Designing a minibinder against ZapA

The target was the cell division protein ZapA from a Bacillota bacterium, and the binder was an 88-residue miniprotein. All structures and outcomes here came from model predictions, so experiments might show different effects on binding.

Target sequence: MELFKEDGWSLAMIERKEAEENRIIVKIMGDEYVIRGTDSPEYIERVVSYVEGIIDAINESQNNKLNKCQVAVLAALRIADELYKLRQEYQYLDDLLKESK

Starting binder: MSEEELEEIKKELEEKIEEIQEAFILFLKFLIRLYGRGEMDDDMADFIFDFIEFADKYLDFDPEDIEDLREEIEEVKEKKEKKKEKKQ

Here is the predicted structure of the unmutated complex.
């Protein structure tokens, strides 16, 4: 999944992945970006909605007093925390299945 | 709860984890772009580097995705250094 801003700025590390790509325009922190990839538009929208939901929750809890850097740090930490907890849940279930066998 | 039910719950959890992993990669790439455009200070570059390493060690990401992120932030950092050198 590759991210390009509307003004055409891109990183040299972004490479072609496949011949056919979906292109979707999304908003992140008030700016529009073009996302290119082979994933469905529905999947990409879910991914973006998840990120924006976290950002919105942070801004609401802080009365929009935080700057862009502060919101970004908190959002990154919130995503990492959820991943860590979900991986712990996954491991727990996996351990249970091994014990039942 | 049956073994079949536990397997189904585990599968659903795995799908959720994968979706959030994609969100995390997208968000880090977004942060790298903000840093490259000067919308974040240099302390943010250190944060992004540290966070990529945390994800690699603890969050079970695909190594190719981690290396892609490393290359992306390094390239942006190099472009910013060259931009500063031309500003005189």
């Amino acid at each position: 999944m590759e991210l390009f801003k509307e003004d055409g700025w891109s990183l040299a590390m972004i490479e072609r992945k496949e011949a056919e790509e979906n292109r979707i325009i999304v908003k992140i922190m008030g700016d529009e970006y073009v996302i290119r990839g082979t994933d469905s538009p529905e999947y990409i929208e879910r991914v973006v909605s998840y990120v924006e939901g976290i950002i919105d929750a942070i801004n609401e809890s802080q009365n929009n007093k935080l700057n862009k850097c502060q919101v970004a740090v908190l959002a990154a930490l919130r995503i990492a925390d959820e991943l860590y907890k979900l991986r712990q849940e996954y491991q727990y279930l996996d351990d249970l299945l091994k014990e039942s066998k | 709860m049956s073994e079949e039910e536990l397997e189904e719950i585990k599968k659903e959890l795995e799908e959720k984890i994968e979706e959030i992993q994609e969100a995390f990669i997208l968000f880090l790439k977004f942060l790298i772009r903000l840093y490259g455009r000067g919308e974040m200070d240099d302390d943010m570059a250190d944060f992004i580097f540290d966070f990529i390493e945390f994800a690699d060690k603890y969050l079970d990401f695909d190594p190719e995705d981690i290396e892609d992120l490393r290359e992306e932030i390094e390239e942006v950092k190099e472009k910013k250094e060259k931009k500063k050198e031309k500003k005189q």

The site ran along the target's helices, from Y43, V47 and Y50 across a nonpolar stretch around A72, A76, I79 and L83, and out to Y90 and L97. Strand residues I28, Y33 and I35 bordered it. The binder's first helix made most of the contacts, joined by its second helix and loops. Each variant was built on, and compared with, the best design so far, called the incumbent.

1. L26→P + E39→A scored far below the starting design. In the binder's first helix, L26 had rested against target I35 and V48, whereas proline held no lasting contact and probably disturbed the helix. The loop alanine escaped the like charge of target D31 but gave up a salt bridge to K68. The two effects could not be separated.

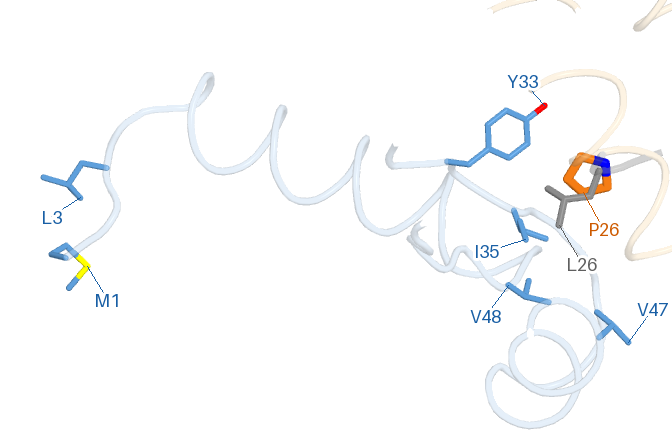
L26→P near target I35 and V48, with the old side chain in gray, the new one in orange and target residues in blue. In every panel, a dashed line is a polar contact in that particular model; the discussion ignores those that don't recur across predictions.

2. With A23→L, the modelled interaction got much weaker. The alanine, in the first helix, had touched target Y50, and leucine reached V47 and V51 as well. However, the binder's I20 lost Y50 and its L26 lost V48. The larger side chain probably crowded a close fit between helices, displacing its neighbors.

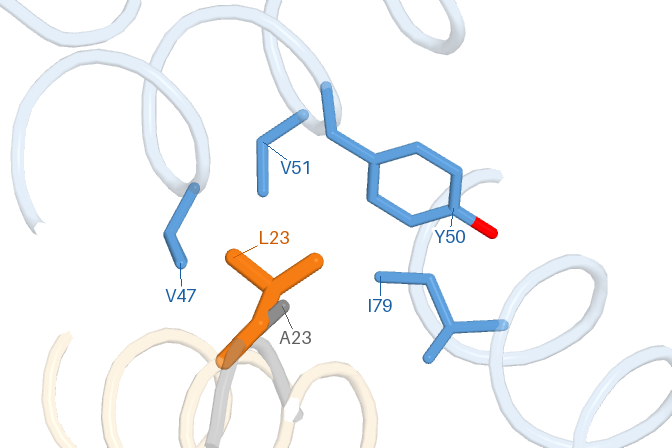
A23→L beside target V47, Y50, V51 and I79.

3. I9→D ranked about level with the incumbent and was not kept. Isoleucine, early in the first helix, had leaned on target L93, which aspartate only grazed. A charged group is a poor partner for leucine, so the tolerance suggested that this peripheral contact contributed little.

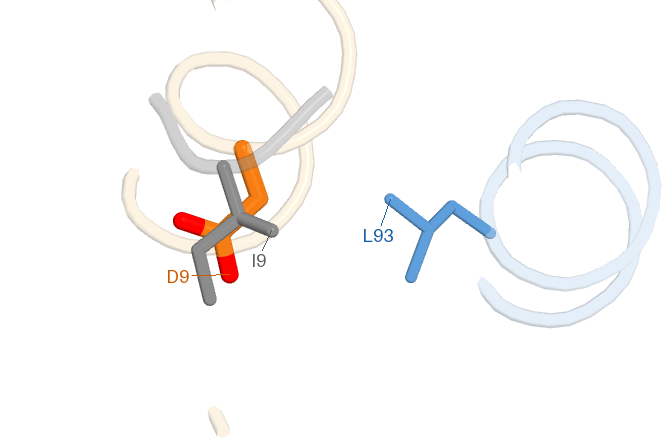
I9→D next to target L93.

4. E7→D + F27→A left predicted binding essentially unchanged, and the starting design stayed. The binder's shorter acid still touched target L97. In the first helix, F27 had spanned target V51, A72, A75, A76 and I79, while alanine kept only A76. New contacts elsewhere, such as binder F24 with target A80, may have compensated, but the contacts did not clearly explain why so large a loss was tolerated.

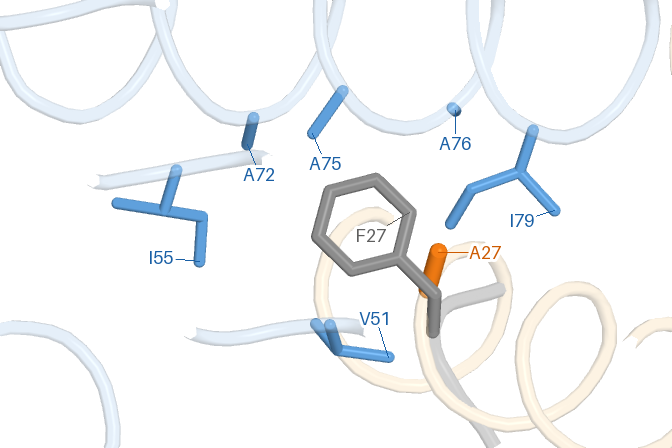
F27→A facing target V51, A72, A75, A76 and I79.

5. I20→L was predicted to bind more weakly. Midway along the first helix, isoleucine had sat among target Y50, E82 and L83. Leucine kept these and added I79, while binder F27 lost target A76. Since the two isomers are similar in size and hydrophobicity, shape was the likely issue.

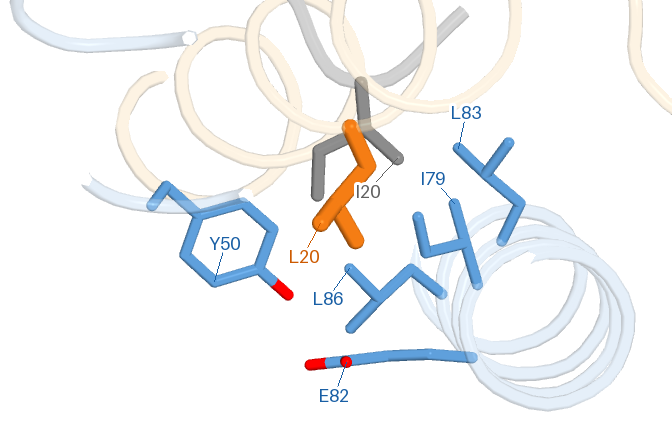
I20→L among target Y50, I79, E82 and L83.

6. For E7→W + K10→I, the ranking hardly moved, and neither mutation was retained. Near the start of the first helix, tryptophan only brushed target L97, which glutamate had contacted. Isoleucine gave up lysine's salt bridge to target D94, kept Y90 and L97, and added L93. Nonpolar contact may have roughly offset the lost charge pair.

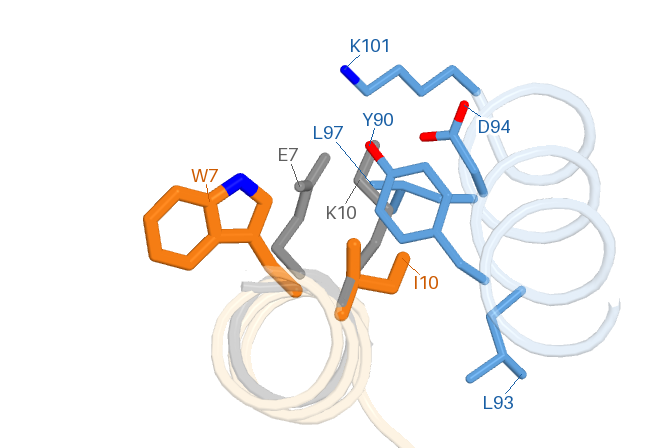
E7→W + K10→I near target Y90, L93, D94 and L97.

7. E19→F scored above the starting design and became the incumbent. The glutamate, in the first helix, had touched target Y43 and formed a salt bridge with R46. Phenylalanine still contacted both and extended to V47 and Y50. Covering this aromatic and aliphatic patch with a ring was apparently worth more than the salt bridge, which would have competed with water.

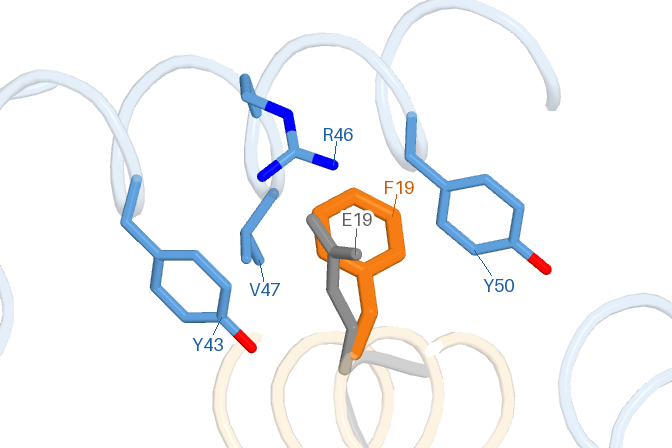
E19→F against target Y43, R46, V47 and Y50.

8. I20→M + E39→S ranked worse than the new incumbent. The binder's methionine kept isoleucine's partners and also reached target I79 and L86. The loop serine lost the K68 salt bridge along with the repulsion from target D31. Either mutation could have been responsible, although the result agreed with variant 5, where a wider reach at position 20 had not helped.

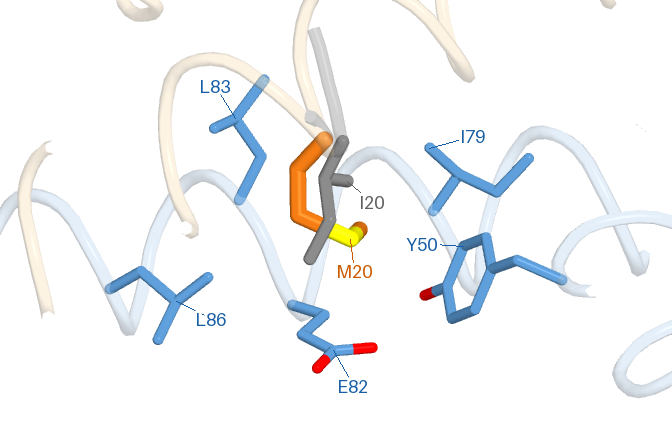
I20→M among target Y50, I79, E82, L83 and L86.

9. F30→M was expected to hurt binding. The ring, late in the first helix, had lain against target I28 and M29. Methionine kept both and added Y33, while binder L26 lost target V47 and binder L34 lost K68. A flexible chain probably filled this space less well than a rigid, flat ring.

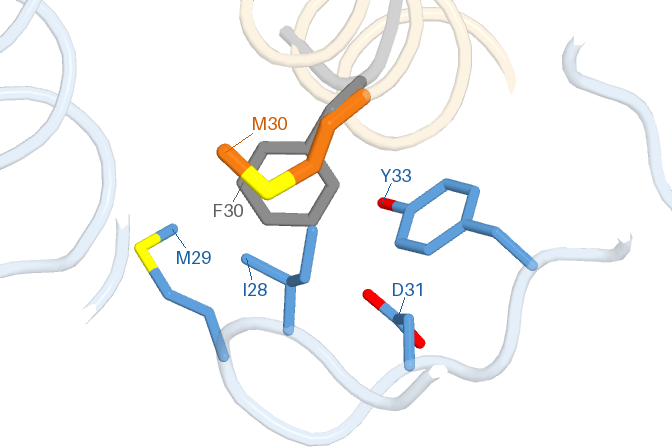
F30→M beside target I28, M29, D31 and Y33.

10. I20→Y ranked far worse. Tyrosine retained target Y50, E82 and L83 and added L86, but contacts changed along the binder's first helix, with K10 losing its packing against target D94 and E22 losing Y43. The ring was probably too bulky for the space and shifted the helix.

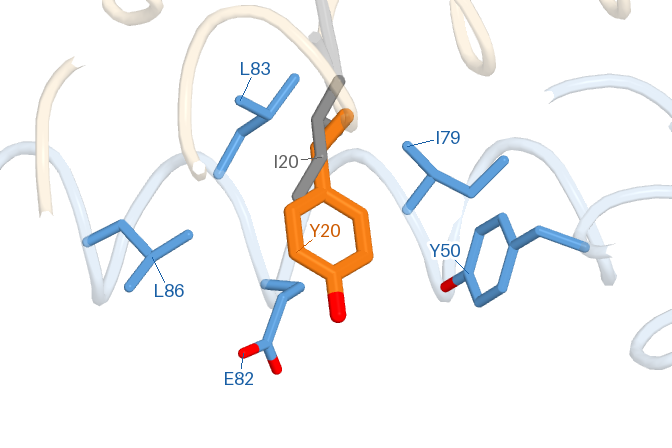
I20→Y among target Y50, E82, L83 and L86.

11. The modelled interaction got stronger with E22→L + R33→N, and both first-helix mutations were carried forward alongside F19. The binder's E22 had touched target Y43 and V47 while lying near the negative charge of target D39. Leucine kept those contacts without the repulsion. Asparagine, like the arginine before it, touched target Y33, and binder F27 gained target I28 and M29. Relief of the repulsion was a plausible cause, but neither mutation was tested alone.

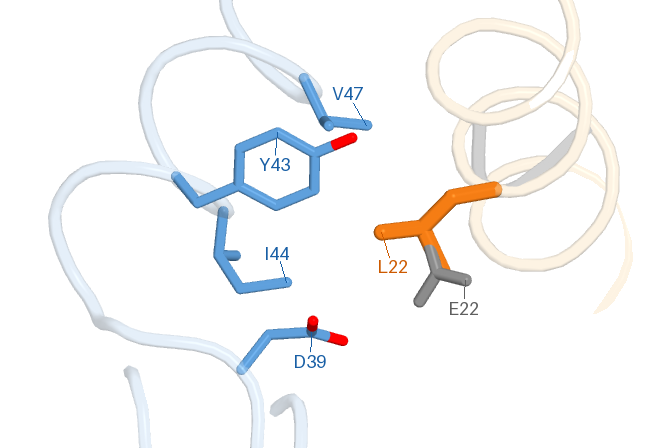
E22→L near target D39, Y43 and V47.

12. F24→Y + F30→L fell below this incumbent. In the first helix, tyrosine kept phenylalanine's contacts with target I79 and A80 and added L83, bringing a hydroxyl to a nonpolar surface. Leucine at binder position 30 retained target Y33 and gained A72, but lost I28, M29 and D31. That retreat fitted the preference for a ring suggested by variant 9, though the tyrosine may also have mattered.

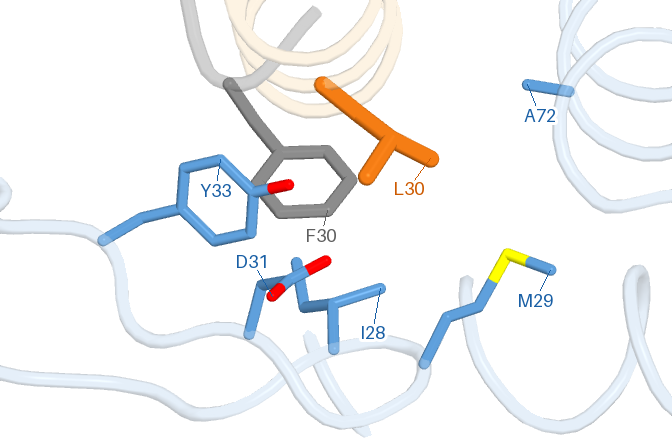
F30→L near target I28, M29, D31, Y33 and A72.

13. K10→L + L59→E weakened the modelled interaction. Leucine at binder position 10 exchanged the D94 salt bridge for contacts with target L93 and L97. The loop residue L59 had nestled against target A80, L83 and Y84, and glutamate lost A80 while forming a hydrogen bond to the Y84 backbone. Because variant 6 had tolerated a nonpolar residue at position 10, the charge entering this hydrophobic patch was the likelier cause, though unproven.

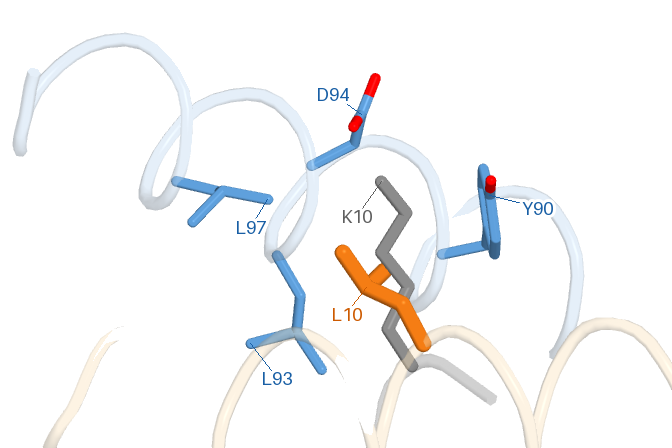
K10→L beside target Y90, L93, D94 and L97.

14. F27→K was predicted to bind more weakly. The binder's phenylalanine by then bridged target I28 and M29 and the helical residues V51, A72, A75, A76 and I79. Lysine kept only A72 and A76, and binder F30 also lost hold of I28, M29 and D31. This nonpolar hollow probably suited a broad ring better than a slender, charged chain.

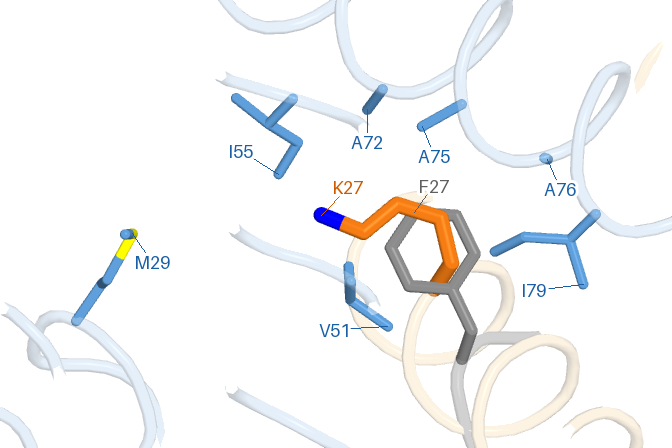
F27→K facing target M29, V51, A72, A75, A76 and I79.

15. L22→V scored about the same as the incumbent, so leucine remained. The binder's valine touched target Y43 and V47 just as leucine had. Exact size seemed to matter little here, and both side chains avoided placing a negative charge near target D39.

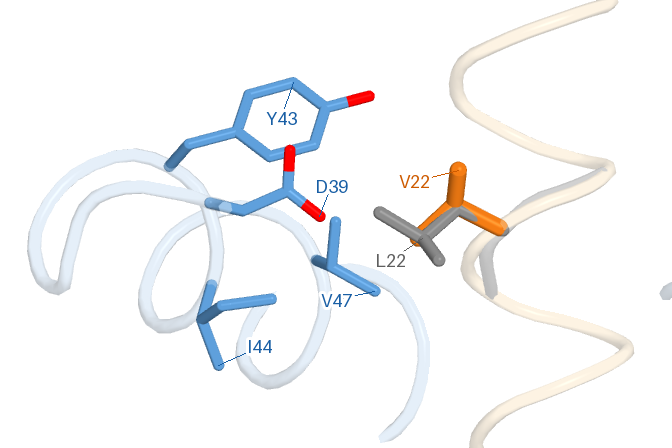
L22→V near target D39, Y43 and V47.

16. I20→F was expected to hurt binding greatly. Like tyrosine, phenylalanine added target L86 to the contacts with Y50, E82 and L83, while binder F27 lost target I28, M29 and A76. With both rings faring so poorly, bulk was a better explanation than tyrosine's hydroxyl.

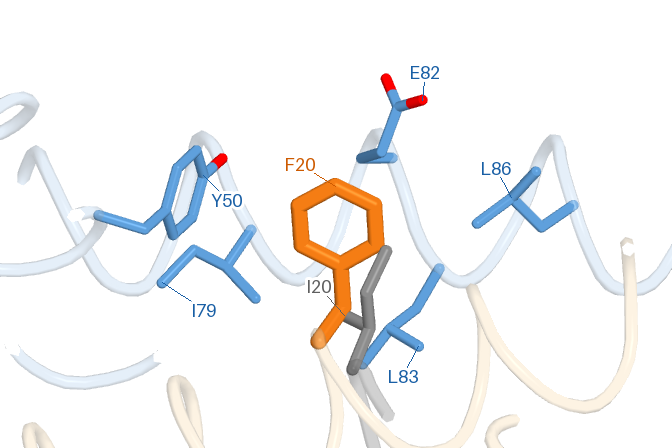
I20→F among target Y50, E82, L83 and L86.

17. F27→A, this time alone, ranked worse. The binder's alanine again touched only target A76, presumably leaving the hollow underfilled, and binder E39 lost its salt bridge to target K68. Variant 4 had tolerated the same mutation, but alongside E7→D and in the starting design. The ring had since gained target I28 and M29, so there may have been more to lose.

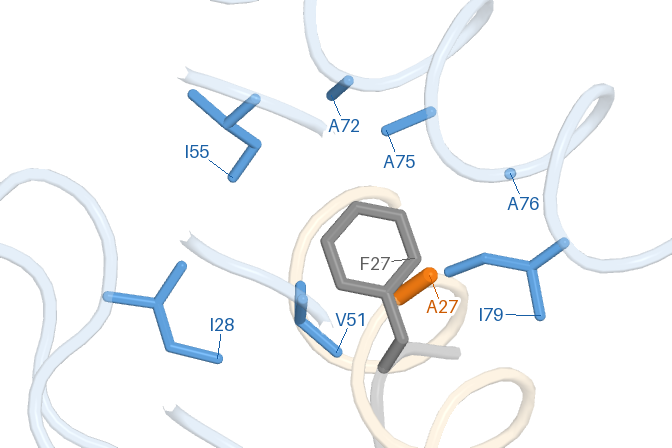
F27→A facing target I28, V51, A72, A75, A76 and I79.

18. L34→Y + F47→V made no appreciable difference to predicted binding and was not adopted. Near the end of the binder's first helix, tyrosine contacted target K68 where leucine had contacted D31, and the salt bridge from binder E39 to K68 disappeared. In the second helix, valine only skimmed target V73, which phenylalanine had rested against. Either these contacts were minor or the changes offset each other.

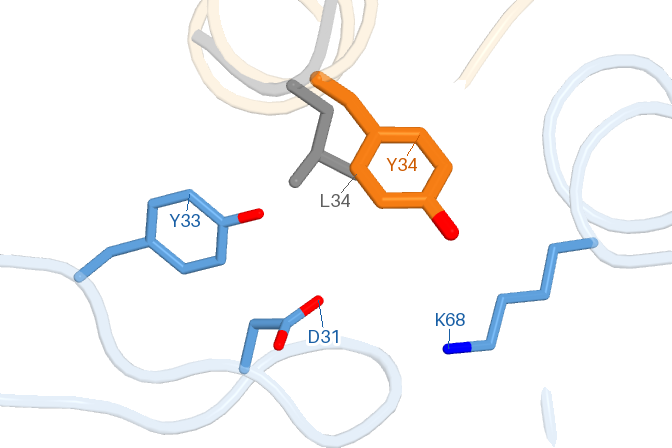
L34→Y near target D31, Y33 and K68.

The best design overall was variant 11, carrying E19→F + E22→L + R33→N. It scored far above the starting design, and its interface was predicted with confidence.

Final binder: MSEEELEEIKKELEEKIEFIQLAFILFLKFLINLYGRGEMDDDMADFIFDFIEFADKYLDFDPEDIEDLREEIEEVKEKKEKKKEKKQ

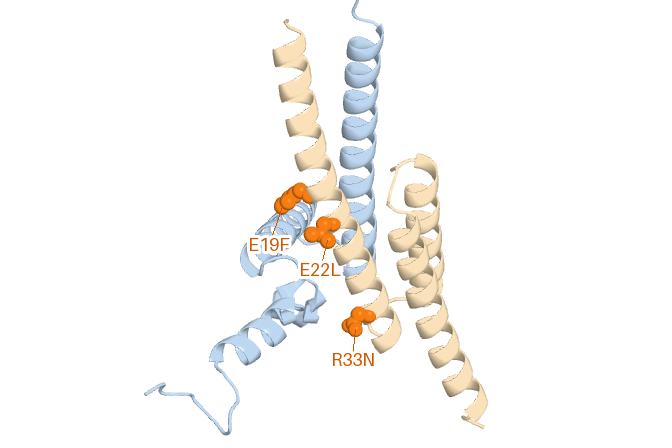
The final complex, with the target in pale blue, the binder in pale orange and the side chains that differ from the start as orange spheres.

The predictions favored a hydrophobic face on the binder's first helix, closely matched to the target's shape. At binder position 19, phenylalanine covering target Y43, R46, V47 and Y50 beat a salt-bridging glutamate. At 22, leucine and valine served about equally near target D39, with leucine having arrived together with asparagine at 33. Phenylalanine was preferred at 30, against the target's I28 and M29, and in the improved design at 27, over the hollow around A72, A76 and I79.

Close-fitting positions favored their original residues: isoleucine at binder position 20, between target Y50 and L83, and alanine at 23. Paired mutations gave less certain support for keeping leucine at 26 and 59, while positions 7, 9, 10, 34 and 47 appeared more forgiving. The predictions argued against rings at 20, added bulk at 23 and lysine at 27, and probably against proline within the helix or an acid at 59. For this target, they rewarded side chains that covered nonpolar surface without displacing their neighbors.